# A nanobody on the helix and loop of an endonuclease VII domain

The surface covered by this nanobody was a short stretch of an endonuclease VII domain-containing protein from Micrococcaceae: the end of a helix and the loop that follows, with leucines set among polar and charged side chains. Every structure and effect on binding described here is a computational prediction, presumably a reasonable guess, and none was measured.

Target sequence: MDPLLAVRIRQRYGITAVEYAAMLLDQHNLCAVCEKLRPLHVDHCHITGKVRGLVCRPCNTGMGMFNDDADRLLAAAEYITYHKDMMD

Starting nanobody: QVQLVETGGGSVQAGDSLTLSCAASERISGLKSMGWYRQVPGKEREPVAALSIRRGTENYADSVEGRFTISRDNAKNTMYLRMSSLKPEDTAVYYCAALERLGNGRTSNYWGQGTQVTVSS

Residues are numbered sequentially along each chain, without an antibody numbering scheme. On the target, the helix supplied L24 to Q27 and the loop ran from H28 to L37. The nanobody met them with its three binding loops, CDR1 to CDR3, and part of its framework. Each mutant was made from the baseline, the best design up to that point, and compared with it.

## Around target H28 and the loop beyond

The first mutant combined N59Y and N109R. In CDR2, N59 had rested against target L30, K36 and L37 and hydrogen-bonded to the backbone of E35 and L37. In CDR3, N109 had bonded to target H28 and the L25 backbone. The pair underperformed badly in silico, and no reliable binding arrangement emerged. Larger side chains may not have fitted where the asparagines reached the target's main chain, though either substitution could have been responsible.

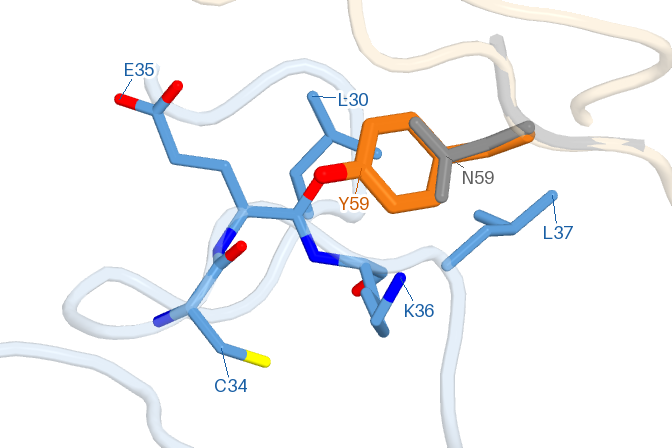
N59Y laid onto the earlier pose, with the old side chain in gray, the new one in orange and target L30 and C34 to L37 in blue. These views use one predicted model apiece and draw its polar contacts as dashes; the description keeps to bonds found in a majority of the models.

Next came S33L in CDR1 and A97R in CDR3. Both original residues had met target H28, the serine through a hydrogen bond and the alanine through close contact. In silico, this mutant fell far below the baseline and could not be placed with confidence. Two small residues had become large around the same histidine, so crowding was a plausible cause.

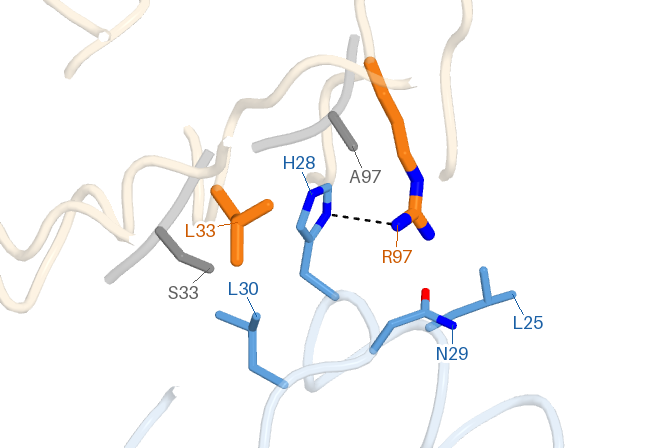
A97R and S33L with target L25, H28, N29 and L30.

S33V and N109Q then changed both residues that had hydrogen-bonded to target H28, including the one that reached the L25 backbone. The result underperformed heavily in silico, with an uncertain position on the target. Valine has no hydroxyl and glutamine carries its amide one carbon farther out, so both residues may have lost their bonds.

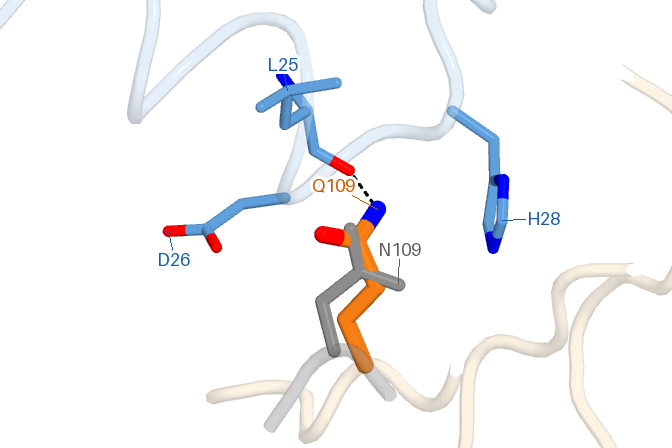
N109Q near target L25, D26 and H28.

Another mutant paired L31F, at a CDR1 position without lasting target contact, with A97T, where alanine had lain against target H28. It outperformed the starting design in silico and became the baseline. T97 kept the contact and added a hydrogen bond to H28, while framework Y37 gained one to the target's N29 backbone. F31 stayed clear of the target. A small hydroxyl-bearing residue beside the histidine offered the likeliest explanation, although the substitutions were never separated.

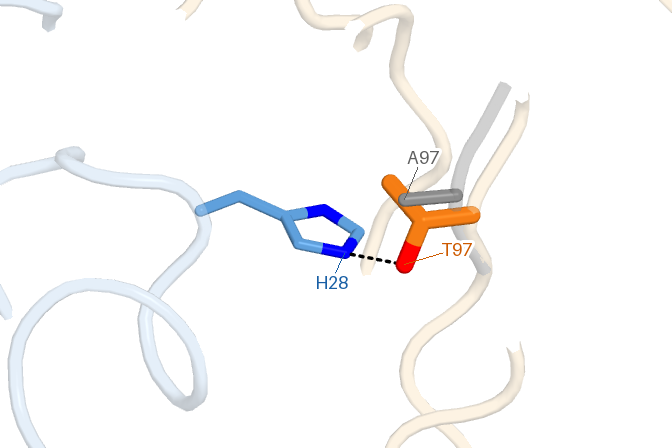
A97T beside target H28.

## CDR2 and the target's E35 segment

N59S, made alone, shortened the residue that had spanned target L30, K36 and L37 and bonded to the E35 and L37 backbone. This mutant underperformed in silico. Serine retained the contacts with K36 and L37, including the L37 bond, but lost L30 and the E35 bond. It was probably too short to bridge the loop.

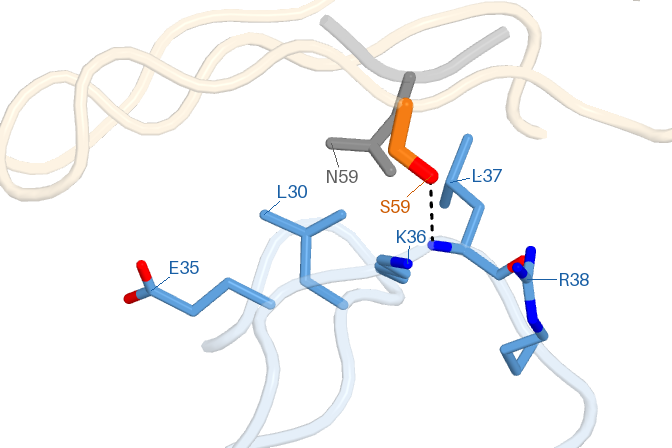
N59S with target L30 and E35 to R38.

S33N and S52R replaced two serines, which had hydrogen-bonded to target H28 and E35 respectively. Together they underperformed by a wide margin in silico, leaving no trustworthy model of the complex. Arginine can pair with glutamate, but there may have been too little room for it, or for asparagine, where a serine had fitted.

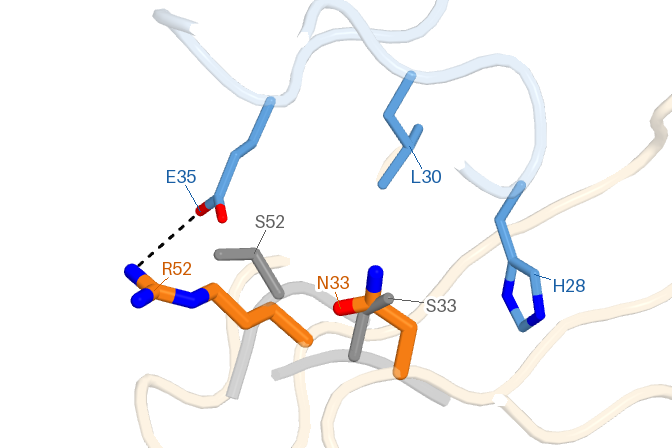
S33N and S52R with target H28, L30 and E35.

N59D kept the shape of the asparagine that had met target L30 and E35 to L37, but exchanged its amide for a carboxylate. In silico, the mutant underperformed the baseline. Like serine, aspartate held on to K36 and L37 while losing L30 and the E35 backbone bond, although binder A50 now reached target L37. Aspartate's side chain cannot donate a hydrogen bond, which suggested that the amide mattered as well as the length.

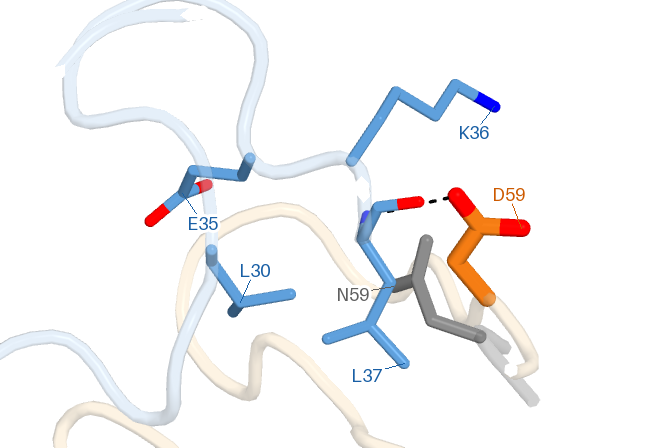
N59D with target L30, E35, K36 and L37.

R55G removed a CDR2 side chain that had covered target C34 and E35, formed a salt bridge with E35 and bonded to the V33 backbone. The substitution underperformed in silico. Glycine made no lasting contact, and binder K32 took over the salt bridge. That apparently did not compensate for the uncovered surface, or for the flexibility glycine can bring to a loop.

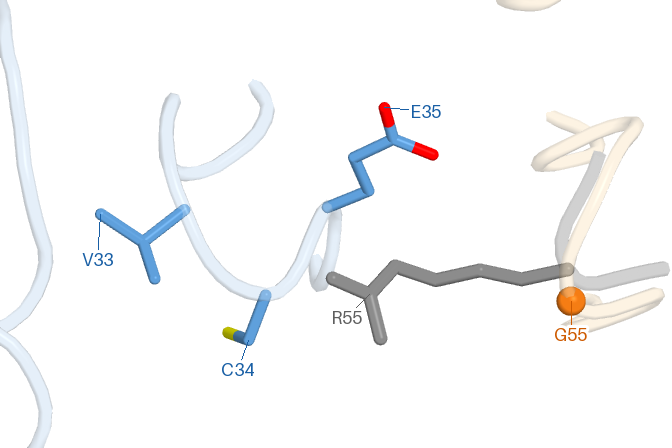
R55G near target V33, C34 and E35.

## The helix end and the neighboring loop

I28T changed a CDR1 residue with no persistent target contact, and its partner T107V changed a CDR3 residue that had only grazed target D26. This mutant outperformed the baseline in silico, and both substitutions were carried forward. V107 now sat against D26, while binder T28 remained off the interface. Trading a hydroxyl for a methyl may have improved the fit against the helix end, but an indirect contribution from T28 could not be excluded.

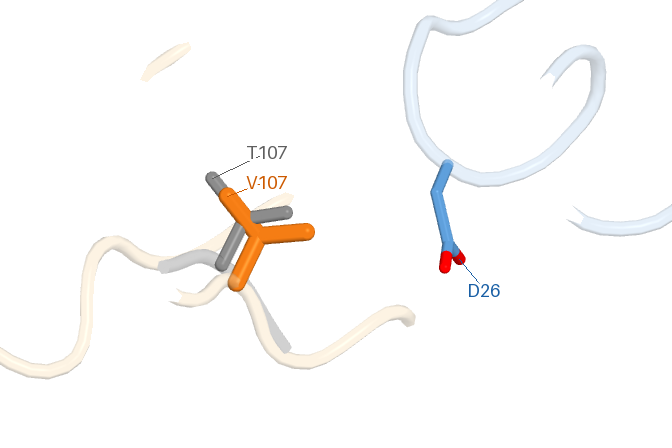
T107V beside target D26.

S33D and N59T altered the serine bonded to target H28 and the asparagine that had bridged L30 and E35 to L37. Here the design underperformed severely in silico, and its placement became unreliable. A charge forced close to the histidine, a shorter reach along the loop, or both could have disturbed the fit.

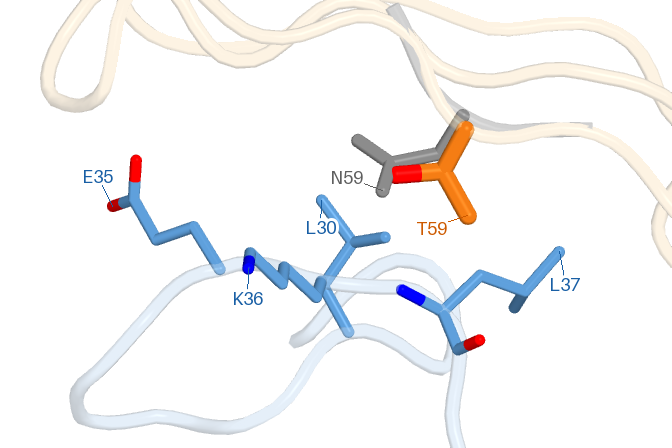
N59T laid onto the earlier pose, with target L30, E35, K36 and L37.

Within CDR3, A98G and L99H changed an alanine that had brushed target H28 and a leucine that had lain across D26, Q27 and H28. The mutant greatly underperformed in silico, with no dependable binding geometry. Glycine may have loosened the loop, and a flat, polar histidine may have been a poor replacement for leucine's nonpolar surface.

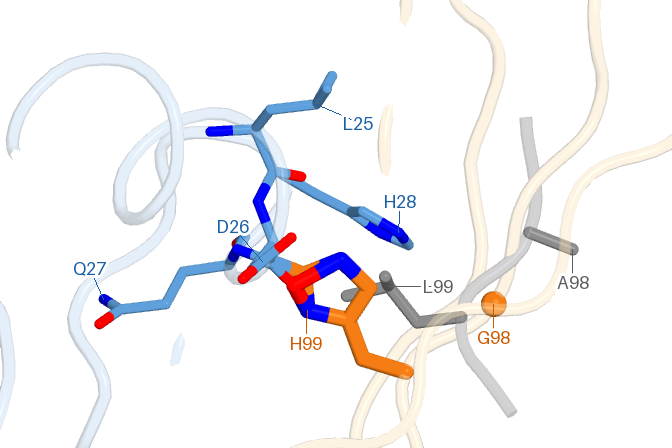
L99H and A98G with target L25 to H28.

## Target E35 and the edges of the site

S52N and N59T both lay in CDR2, where S52 had bonded to the target's E35 side chain and N59 had spanned L30 and E35 to L37. This combination roughly matched the baseline in silico and was not adopted. The nanobody sat differently, with N52 just skimming target H28 and T59 touching only L30. Given that shift, the tie did not show that either substitution suited the original arrangement.

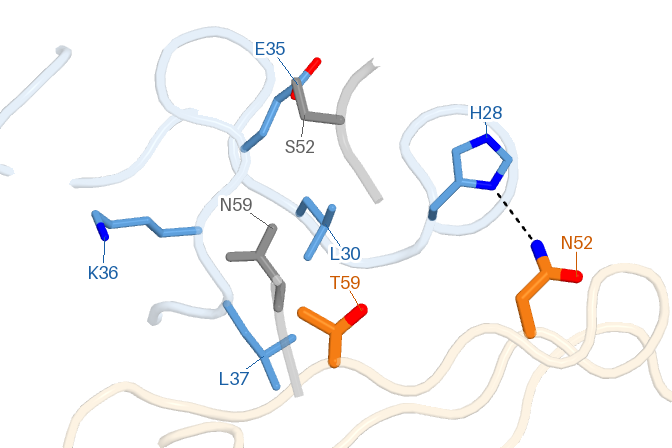
N59T and S52N with target H28, L30 and E35 to L37.

R55F placed an aromatic ring where arginine had covered target C34 and E35, paired with the E35 charge and bonded to the V33 backbone. It outperformed the baseline in silico and replaced it. F55 kept the contacts with C34 and E35 without the polar bonds. Binder K32 supplied the salt bridge, and framework P47 lost touch with target L37. Since K32 had also stepped in for the glycine mutant, the difference probably lay in having a substantial side chain over the cysteine and the glutamate's carbon chain.

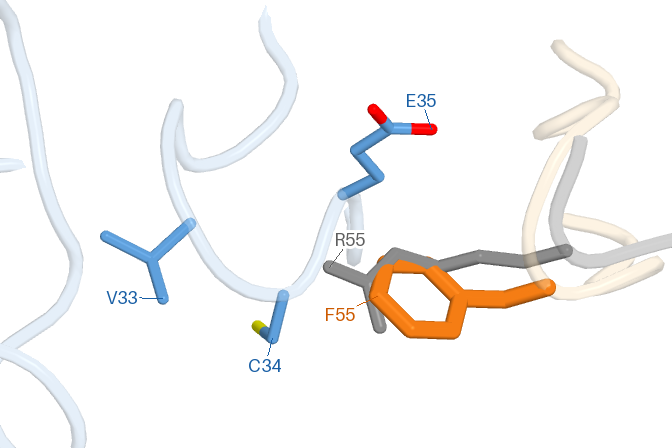
R55F with target V33, C34 and E35.

G30S changed a CDR1 glycine without regular target contact, while R101P replaced a CDR3 arginine that had lightly touched target E35. In silico, the mutant performed about level with the baseline, which was retained. Neither new residue engaged the target. Binder S33 settled against target H28 and framework E44 bonded to the target's M1 backbone, with no evident net benefit. The arginine's glancing contact seemed dispensable.

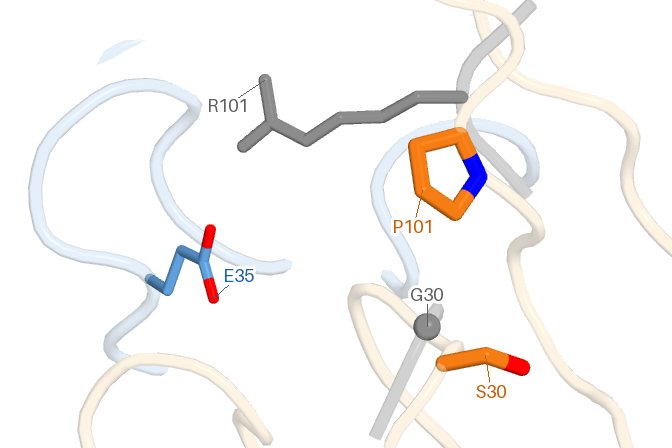
R101P and G30S with target E35.

S29D in CDR1 and S108R in CDR3 put charges in place of serines that had made no consistent contact. The outcome in silico was essentially unchanged, so the baseline stayed. The new side chains also missed the target, which probably explained their lack of effect.

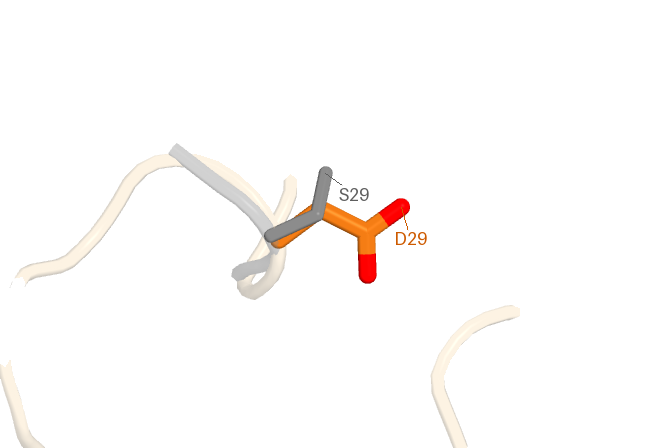
S29D, with no target residue close enough to be drawn.

S33L was also combined with R54Y in CDR2. The serine had bonded to target H28, and the arginine had been in marginal contact with E35. This mutant underperformed sharply in silico. L33 touched target H28, L30 and E35 but could not supply the hydrogen bond, while Y54 remained at the fringe of E35. Broader contact apparently did not replace a well-placed hydroxyl, though the tyrosine's share in the loss was unknown.

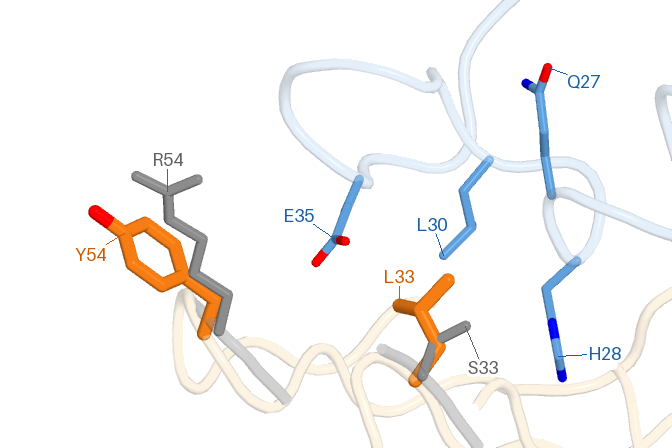
S33L and R54Y with target Q27, H28, L30 and E35.

## The whole interface

The best design overall carried I28T, L31F, R55F, A97T and T107V. It far outperformed the starting nanobody in silico, although its interface was predicted with only moderate confidence.

Final nanobody: QVQLVETGGGSVQAGDSLTLSCAASERTSGFKSMGWYRQVPGKEREPVAALSIRFGTENYADSVEGRFTISRDNAKNTMYLRMSSLKPEDTAVYYCTALERLGNGRVSNYWGQGTQVTVSS

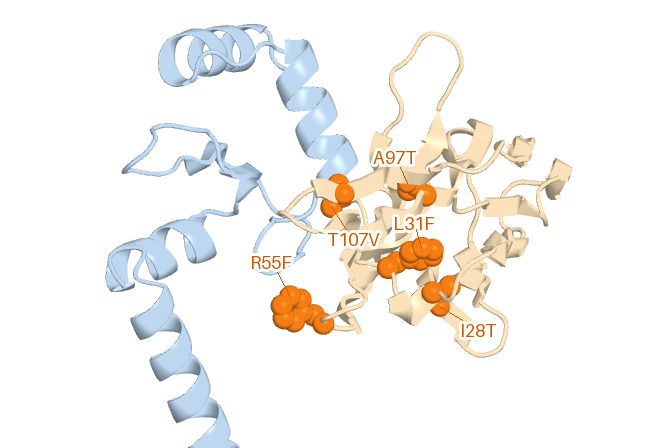
The final complex, with the target in pale blue, the nanobody in pale orange and the substituted side chains as orange spheres.

The predictions favored small hydrogen-bonding residues around target H28, namely binder S33 and T97. Every mutant that replaced S33 fared far worse, although each carried a second substitution. At the helix end, the favored design had nonpolar L99 across target D26 to H28, V107 against D26 and N109 bonded to the L25 backbone. Framework Y37 and W111 covered L25, with Y37 and P47 also meeting N29; these were never varied.

Along the target loop, the predictions favored asparagine at binder position 59, whose amide reached the backbone where serine and aspartate fell short. Target E35 was served by a hydrogen bond from S52, a salt bridge from K32 and an aromatic ring at position 55 that also covered C34. The changes to avoid, on this computed evidence, were bulk or charge close to H28, loss of the amide at 59, loss of the side chain at 55, and glycine and histidine together at 98 and 99.